# Mutating a minibinder against a Heyndrickxia DUF2019 domain-containing protein

The target was a DUF2019 domain-containing protein from Heyndrickxia.

Target sequence: MDIQKYINEYIDSCILHGCATEEGNDKLINKSYKKIITNYNNLKRLDDIGLKALVKLLDHSNLSVQLWSASHLLSFNENLSKNKLEKLLLETGIVSLNAEITLEEWGNNQLRF

Starting minibinder: MKSVEELKKELSEKGLVKKKDLDKGEKKFKSGEITLSELSSFLQLAWQISGDPDSDEDEFEELKKQFVEQVEEEQ

Co-folded model of the target and the binder:
């Protein structure tokens, strides 16, 4: 399976999740969430190659891609991830709120993914 | 008809969404920082990342719908 396919599907699913979140479309939120997790796990299985791909996504133009990649990198590079999530707290609206809850759950060792 | 506070109690006691997140979402909506749709979506994410993994999706979505509707009603 091509790593670029996993990266592309991860990006596409993060973008879709962000759009679904703005619309309040629960079914699409759940579907895109599952695809994000699936592609994250596929990237994680590739060890350094997959993790380096996620690090590059921290600089993606889409805020949802930034949010998800930073969240997934917490267990691998906590400082880099927290720095990015803290910058997302400066955004307005739902992205800031989602970054806040992610940091809180991480700090309480209760983040489920 | 359940009040906002009754729905918060039910959602939190069932392990679906923590009280702190329900309060935070409500506050952000009432201040105009997020829309009603975004409140609904924030609670969906809160459930996915910190909710009881054994919880029932349909039950959560019904209670979330009632909560979101009641928050708007009581505003």
């Amino acid at each position: 399976m091509d790593i670029q396919k996993y990266i592309n599907e991860y990006i596409d699913s993060c973008i879709l999740h962000g759009c679904a979140t703005e619309e309040g479309n629960d079914k699409l939120i759940n579907k895109s969430y599952k695809k994000i997790i699936t592609n994250y796990n596929n990237l994680k299985r590739l060890d350094d190659i997959g993790l380096k791909a996620l690090v590059k996504l921290l600089d993606h133009s889409n805020l949802s891609v930034q949010l998800w990649s930073a969240s997934h990198l917490l267990s691998f590079n906590e400082n880099l991830s927290k720095n990015k999530l803290e910058k997302l707290l400066l955004e307005t609206g739902i992205v800031s709120l989602n970054a806040e809850i992610t940091l809180e759950e991480w700090g309480n060792n209760q983040l489920r993914f | 008809m359940k009040s906002v506070e009754e729905l918060k109690k039910e959602l939190s006691e069932k392990g679906l969404v923590k009280k702190k997140d329900l309060d935070k979402g409500e506050k952000k909506f009432k201040s105009g920082e997020i829309t009603l749709s975004e409140l609904s979506s924030f609670l969906q994410l809160a459930w996915q990342i910190s909710g009881d993994p054994d919880s029932d999706e349909d039950e959560f979505e019904e209670l979330k719908k009632q909560f979101v509707e009641q928050v708007e009603e009581e505003q």

All structures and binding outcomes described here were predicted computationally, not measured.

## Variant 1: S41K

S41K reduced predicted binding relative to the starting design, which remained the current lead. In binder helix 3, Ser41 had rested against target Thr21 and hydrogen-bonded to its backbone. Lysine bonded to the backbone of target Glu22 instead and touched Thr21, Glu22 and Ile94. Its longer reach brought no benefit, perhaps because a small side chain fits this spot better.

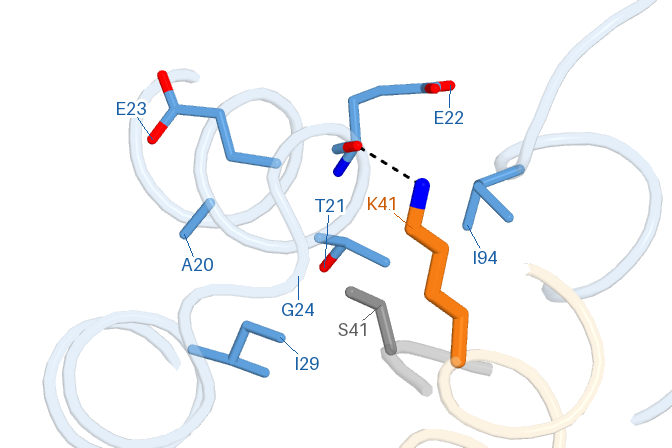
S41K near target Thr21, Glu22 and Ile94, with the old side chain in gray, the new one in orange and target residues in blue. Here and below, any dashes link polar atoms that lie close in one sampled model; only those that persist from model to model count as bonds in the text.

## Variant 2: Q48L

Predicted binding improved with Q48L, and this variant became the current lead. Gln48, in binder helix 3, had hydrogen-bonded to target Asn30 and lain against Tyr33. Leucine gave up the Asn30 bond but kept the Tyr33 contact and a backbone hydrogen bond to target Arg112. A nonpolar side chain probably suited the neighboring aromatic ring better, since it is less costly to remove from water than an amide.

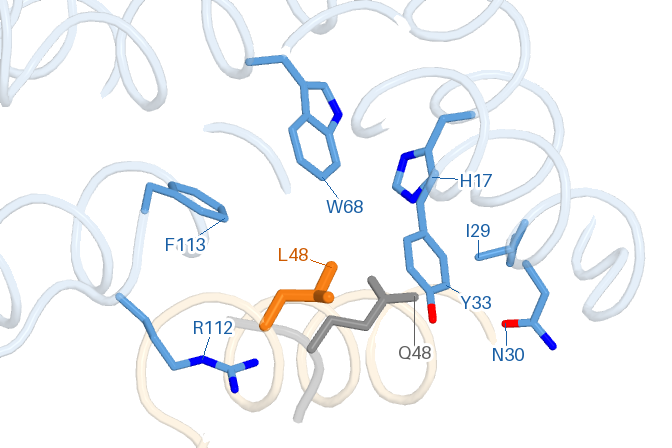
Q48L with target Asn30, Tyr33 and Arg112.

## Variant 3: K24G

Adding K24G reduced predicted binding, so the mutation was dropped. From binder helix 2, Lys24 had formed salt bridges with target Glu100 and Glu104 and leaned on Leu97. Glycine made no lasting contact with the target. The loss of charge pairing is a likely cause, although glycine's flexibility may also have weakened the helix.

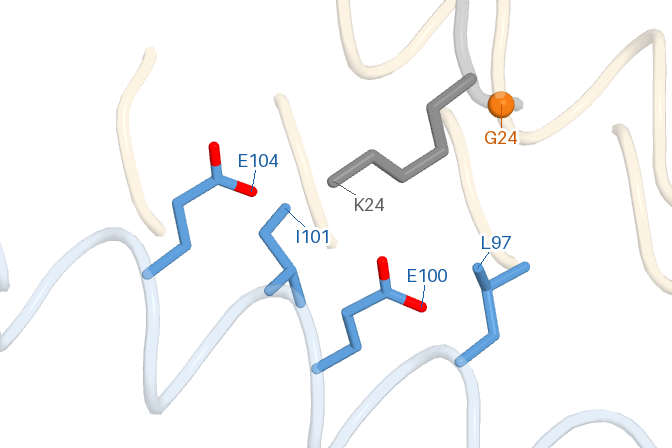
K24G facing target Leu97, Glu100 and Glu104.

## Variant 4: Q44M

Q44M improved predicted binding and was carried forward, making Q44M/Q48L the current lead. Binder Gln44, one helical turn from Leu48, had contacted target Tyr33 and hydrogen-bonded to Asn30. Methionine retained only the Tyr33 contact. As at position 48, exchanging an amide for a hydrophobic group helped, suggesting that nonpolar contact here was worth more than the hydrogen bond.

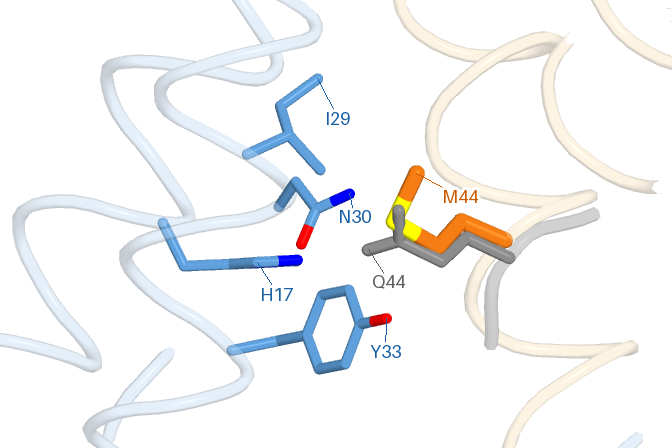
Q44M beside target Ile29, Asn30 and Tyr33.

## Variant 5: L48Q

The reversion L48Q greatly reduced predicted binding, and the binder kept Leu48. Both residues touched target Tyr33 and bonded to Arg112 through their backbone. Elsewhere, hydrogen bonds disappeared between binder Asp52 and target Arg112, and between binder Glu57 and target Tyr33. Leucine thus outperformed glutamine with or without Met44, supporting a hydrophobic preference at position 48.

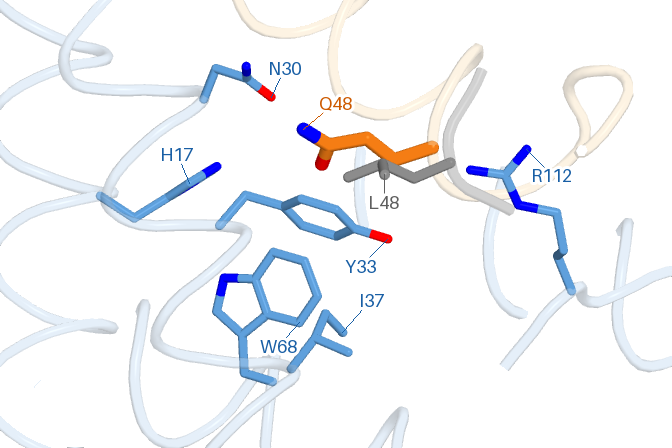
L48Q among target Tyr33, Ile37, Trp68 and Arg112.

## Variant 6: E38D

With E38D, predicted binding was sharply reduced, and the current lead stood. Glu38, in binder helix 3, had touched both target Thr21 and Ile94, whereas aspartate reached only Ile94. Because the two acids share a charge and differ by one methylene group, side-chain length may have mattered, as may aspartate's poorer fit in helices.

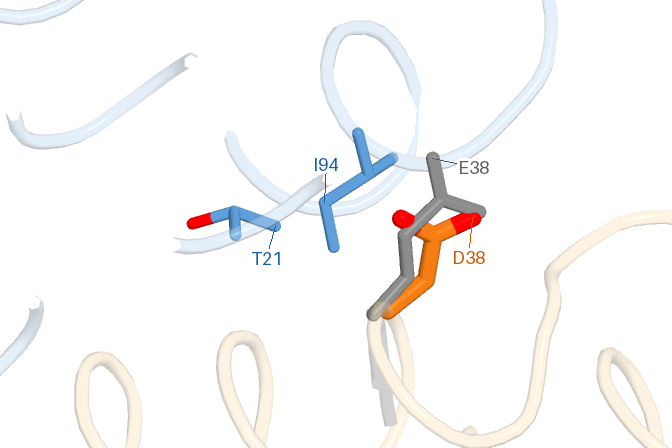
E38D next to target Thr21 and Ile94.

## Variant 7: G51R

G51R reduced predicted binding and was not retained. The backbone of Gly51, in the binder loop after helix 3, had hydrogen-bonded to target Arg112. Arginine only grazed target Tyr33 and Arg112, and the backbone bonds from binder Leu48 and Asp52 to Arg112 vanished too. A bulky, positive residue plausibly disturbed a loop that accommodated the target's own arginine.

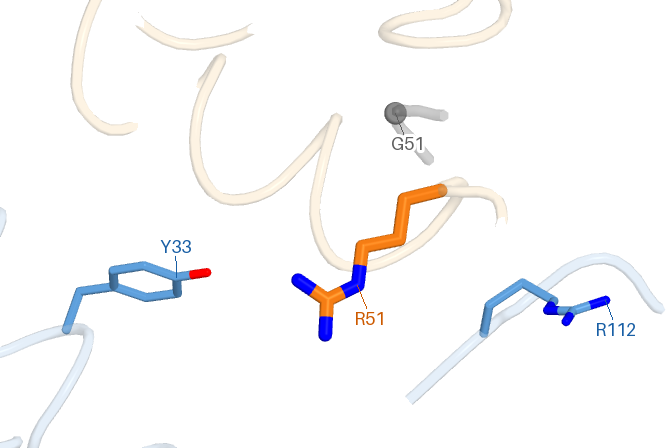
G51R with target Tyr33 and Arg112.

## Variant 8: I49S

Predicted binding was greatly reduced by I49S, which was discarded. Near the end of binder helix 3, Ile49 had nestled among target Ile101, Glu105, Leu111 and Phe113, with a backbone-to-backbone hydrogen bond to Arg112. Serine held no stable contact, and the binder shifted on the target. This suggests that the branched hydrophobic side chain was an anchor that a small polar one could not replace.

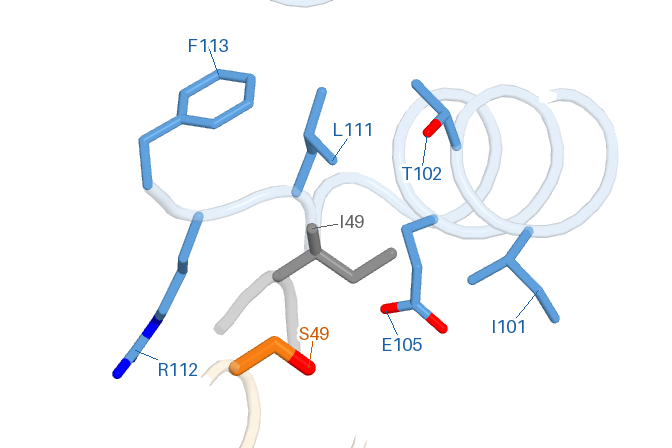
I49S amid target Ile101, Glu105, Leu111, Arg112 and Phe113.

## Variant 9: D52A

D52A led to reduced predicted binding, leaving the current lead in place. Binder loop residue Asp52 had used its backbone to hydrogen-bond to target Arg112. Alanine made no persistent contact, and binder Leu48 also lost its bond to Arg112. Alanine has the same backbone atoms, so aspartate may have helped by shaping the loop or attracting the arginine.

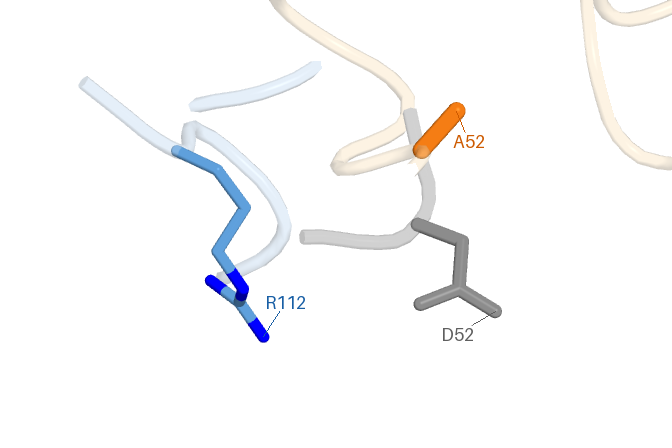
D52A near target Arg112.

## Variant 10: E57D

E57D strongly reduced predicted binding and was set aside. From binder helix 4, Glu57 had hydrogen-bonded to target Asn30 and Tyr33 and formed a salt bridge with Lys34. Aspartate maintained none of these interactions. The shorter side chain apparently could not bring its carboxylate close enough, showing how much a conservative substitution can change.

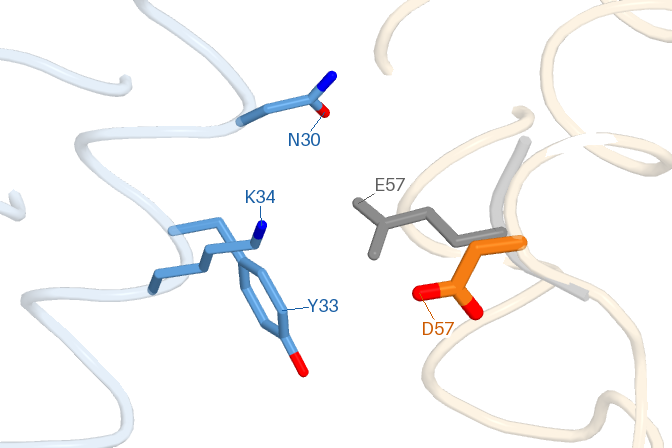
E57D opposite target Asn30, Tyr33 and Lys34.

## Variant 11: K64F

The K64F variant showed reduced predicted binding and was not adopted. In the current lead, Lys64 of binder helix 4 formed a salt bridge with target Asp26, which phenylalanine merely brushed. Binder Leu48 gained contacts with target Ile37 and Trp68, but these seemingly did not make up for replacing a complementary charge with a nonpolar ring.

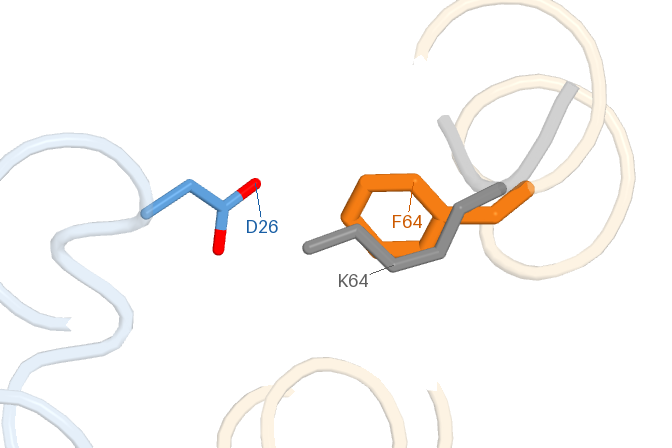
K64F beside target Asp26.

## Variant 12: K18M

K18M reduced predicted binding by a wide margin, so lysine stayed. Lys18, in a binder loop, had lain against target Glu105, formed a salt bridge with it and hydrogen-bonded to Gln110. Methionine made only glancing contact with either. It is similar in size but lacks the charged amino group, which points to that group as the important feature.

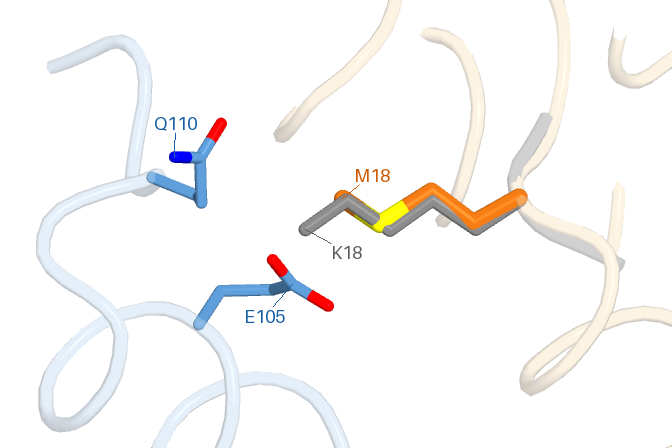
K18M with target Glu105 and Gln110.

## Variant 13: F42E

Predicted binding was much reduced with F42E, and the mutation was rejected. Phe42, in binder helix 3, had sat against target Leu97 and Ile101. Glutamate still touched both, but placed a negative charge on this hydrophobic surface and close to target Glu100. Partial burial of that charge and repulsion between the acids probably both contributed.

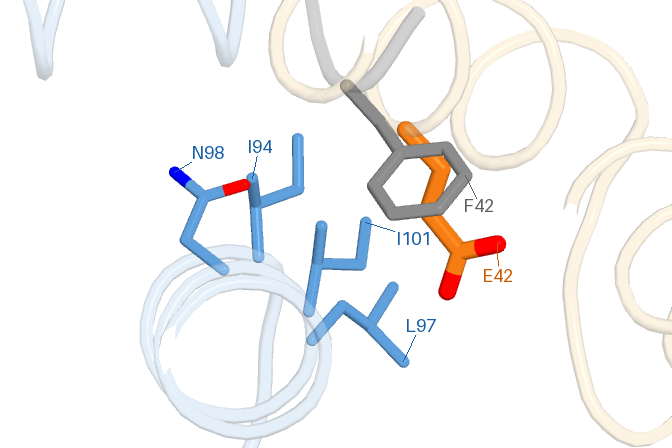
F42E against target Ile94, Leu97 and Ile101.

## Variant 14: E33K

E33K left predicted binding essentially unchanged and was not carried forward. At this binder loop position, glutamate and lysine alike only skimmed target Gly93. The tolerance of a full charge reversal was consistent with a side chain that took little part in the interface.

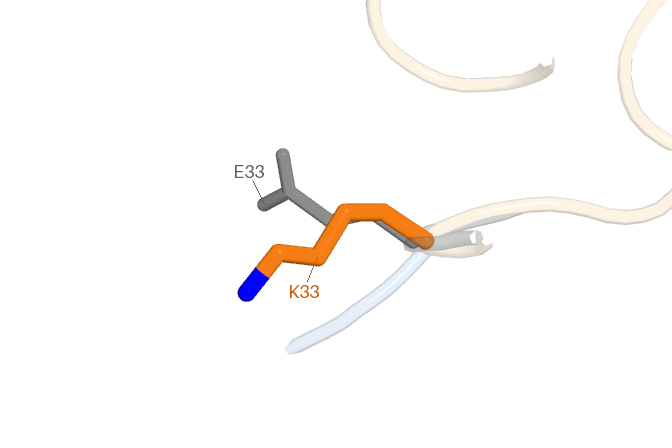
E33K, with no target residue near enough to be drawn.

## Variant 15: I34L

I34L greatly reduced predicted binding, and Q44M/Q48L remained the current lead. Binder loop residue Ile34 had contacted target Gly93 and Ile94, while leucine kept only Gly93. More distant contacts also disappeared, including that between binder Met44 and target Tyr33. Moving the side chain's branch point may have altered the fit, but the contacts do not fully explain so large an effect.

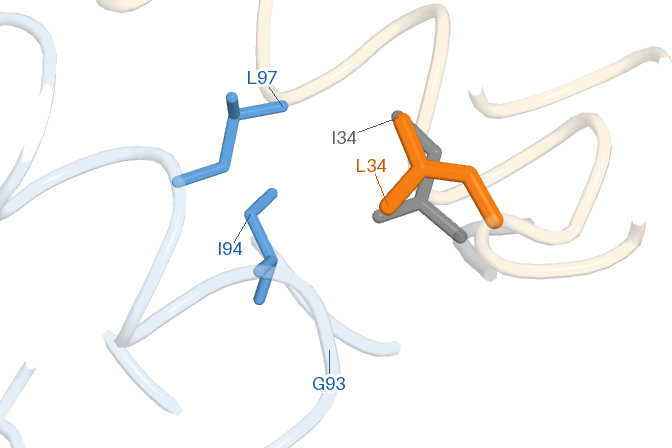
I34L near target Gly93, Ile94 and Leu97.

## Variant 16: D21Y

D21Y improved predicted binding and joined the current lead. In binder helix 2, Asp21 had held a negative charge near target Glu104 and Glu105. Tyrosine settled against both and against Ile101, and hydrogen-bonded to Glu105. The gain likely reflected relief of charge repulsion together with the new contacts, though this single mutation could not separate the two.

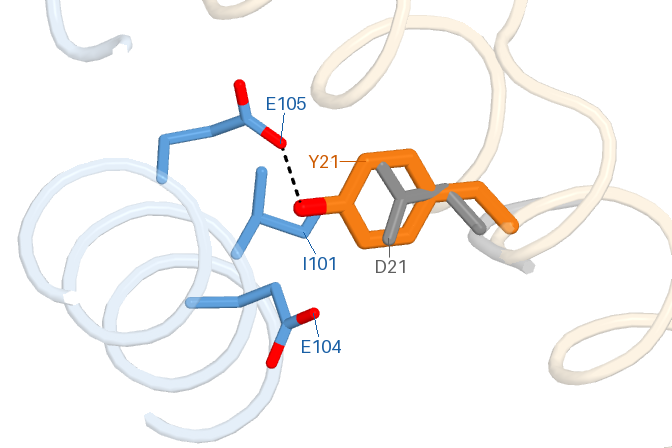
D21Y alongside target Ile101, Glu104 and Glu105.

## The design carrying D21Y/Q44M/Q48L

The best design overall combined D21Y/Q44M/Q48L. Its predicted binding was greatly improved over the start, and its interface was modelled with confidence.

Final minibinder: MKSVEELKKELSEKGLVKKKYLDKGEKKFKSGEITLSELSSFLMLAWLISGDPDSDEDEFEELKKQFVEQVEEEQ

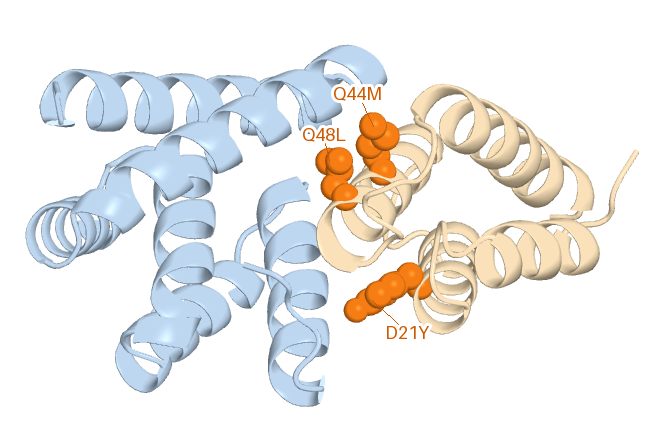
The whole final complex, with the target in pale blue, the binder in pale orange and the D21Y/Q44M/Q48L side chains as orange spheres.

## What the predictions favor against this target

The predictions favored hydrophobic side chains along binder helix 3. In the final model, Phe42 met target Leu97 and Ile101, Ile49 met Ile101, Leu48 lay against Tyr33, and Met44 now rested on Asp26 and Ile29. Outside that helix, the binder did better with isoleucine than leucine at position 34, and with tyrosine than aspartate at 21.

Around these residues, the models favored complementary charges with sufficient reach. Binder Lys18, Lys24 and Lys64 paired with target Glu105, Glu100 and Asp26, respectively. Glutamate was preferred to aspartate at binder positions 38 and 57, the latter ending up beside target Lys27 and Asn30. The binder loop near target Arg112 fared best with Gly51 and Asp52, although of the two only Gly51 kept its bond in the final model.

The changes to avoid, by these predictions, were acids at binder positions 21 and 42, polar replacements for the hydrophobic residues at 44, 48 and 49, long basic side chains at 41 and 51, and removal of the lysines that faced the target's acidic residues.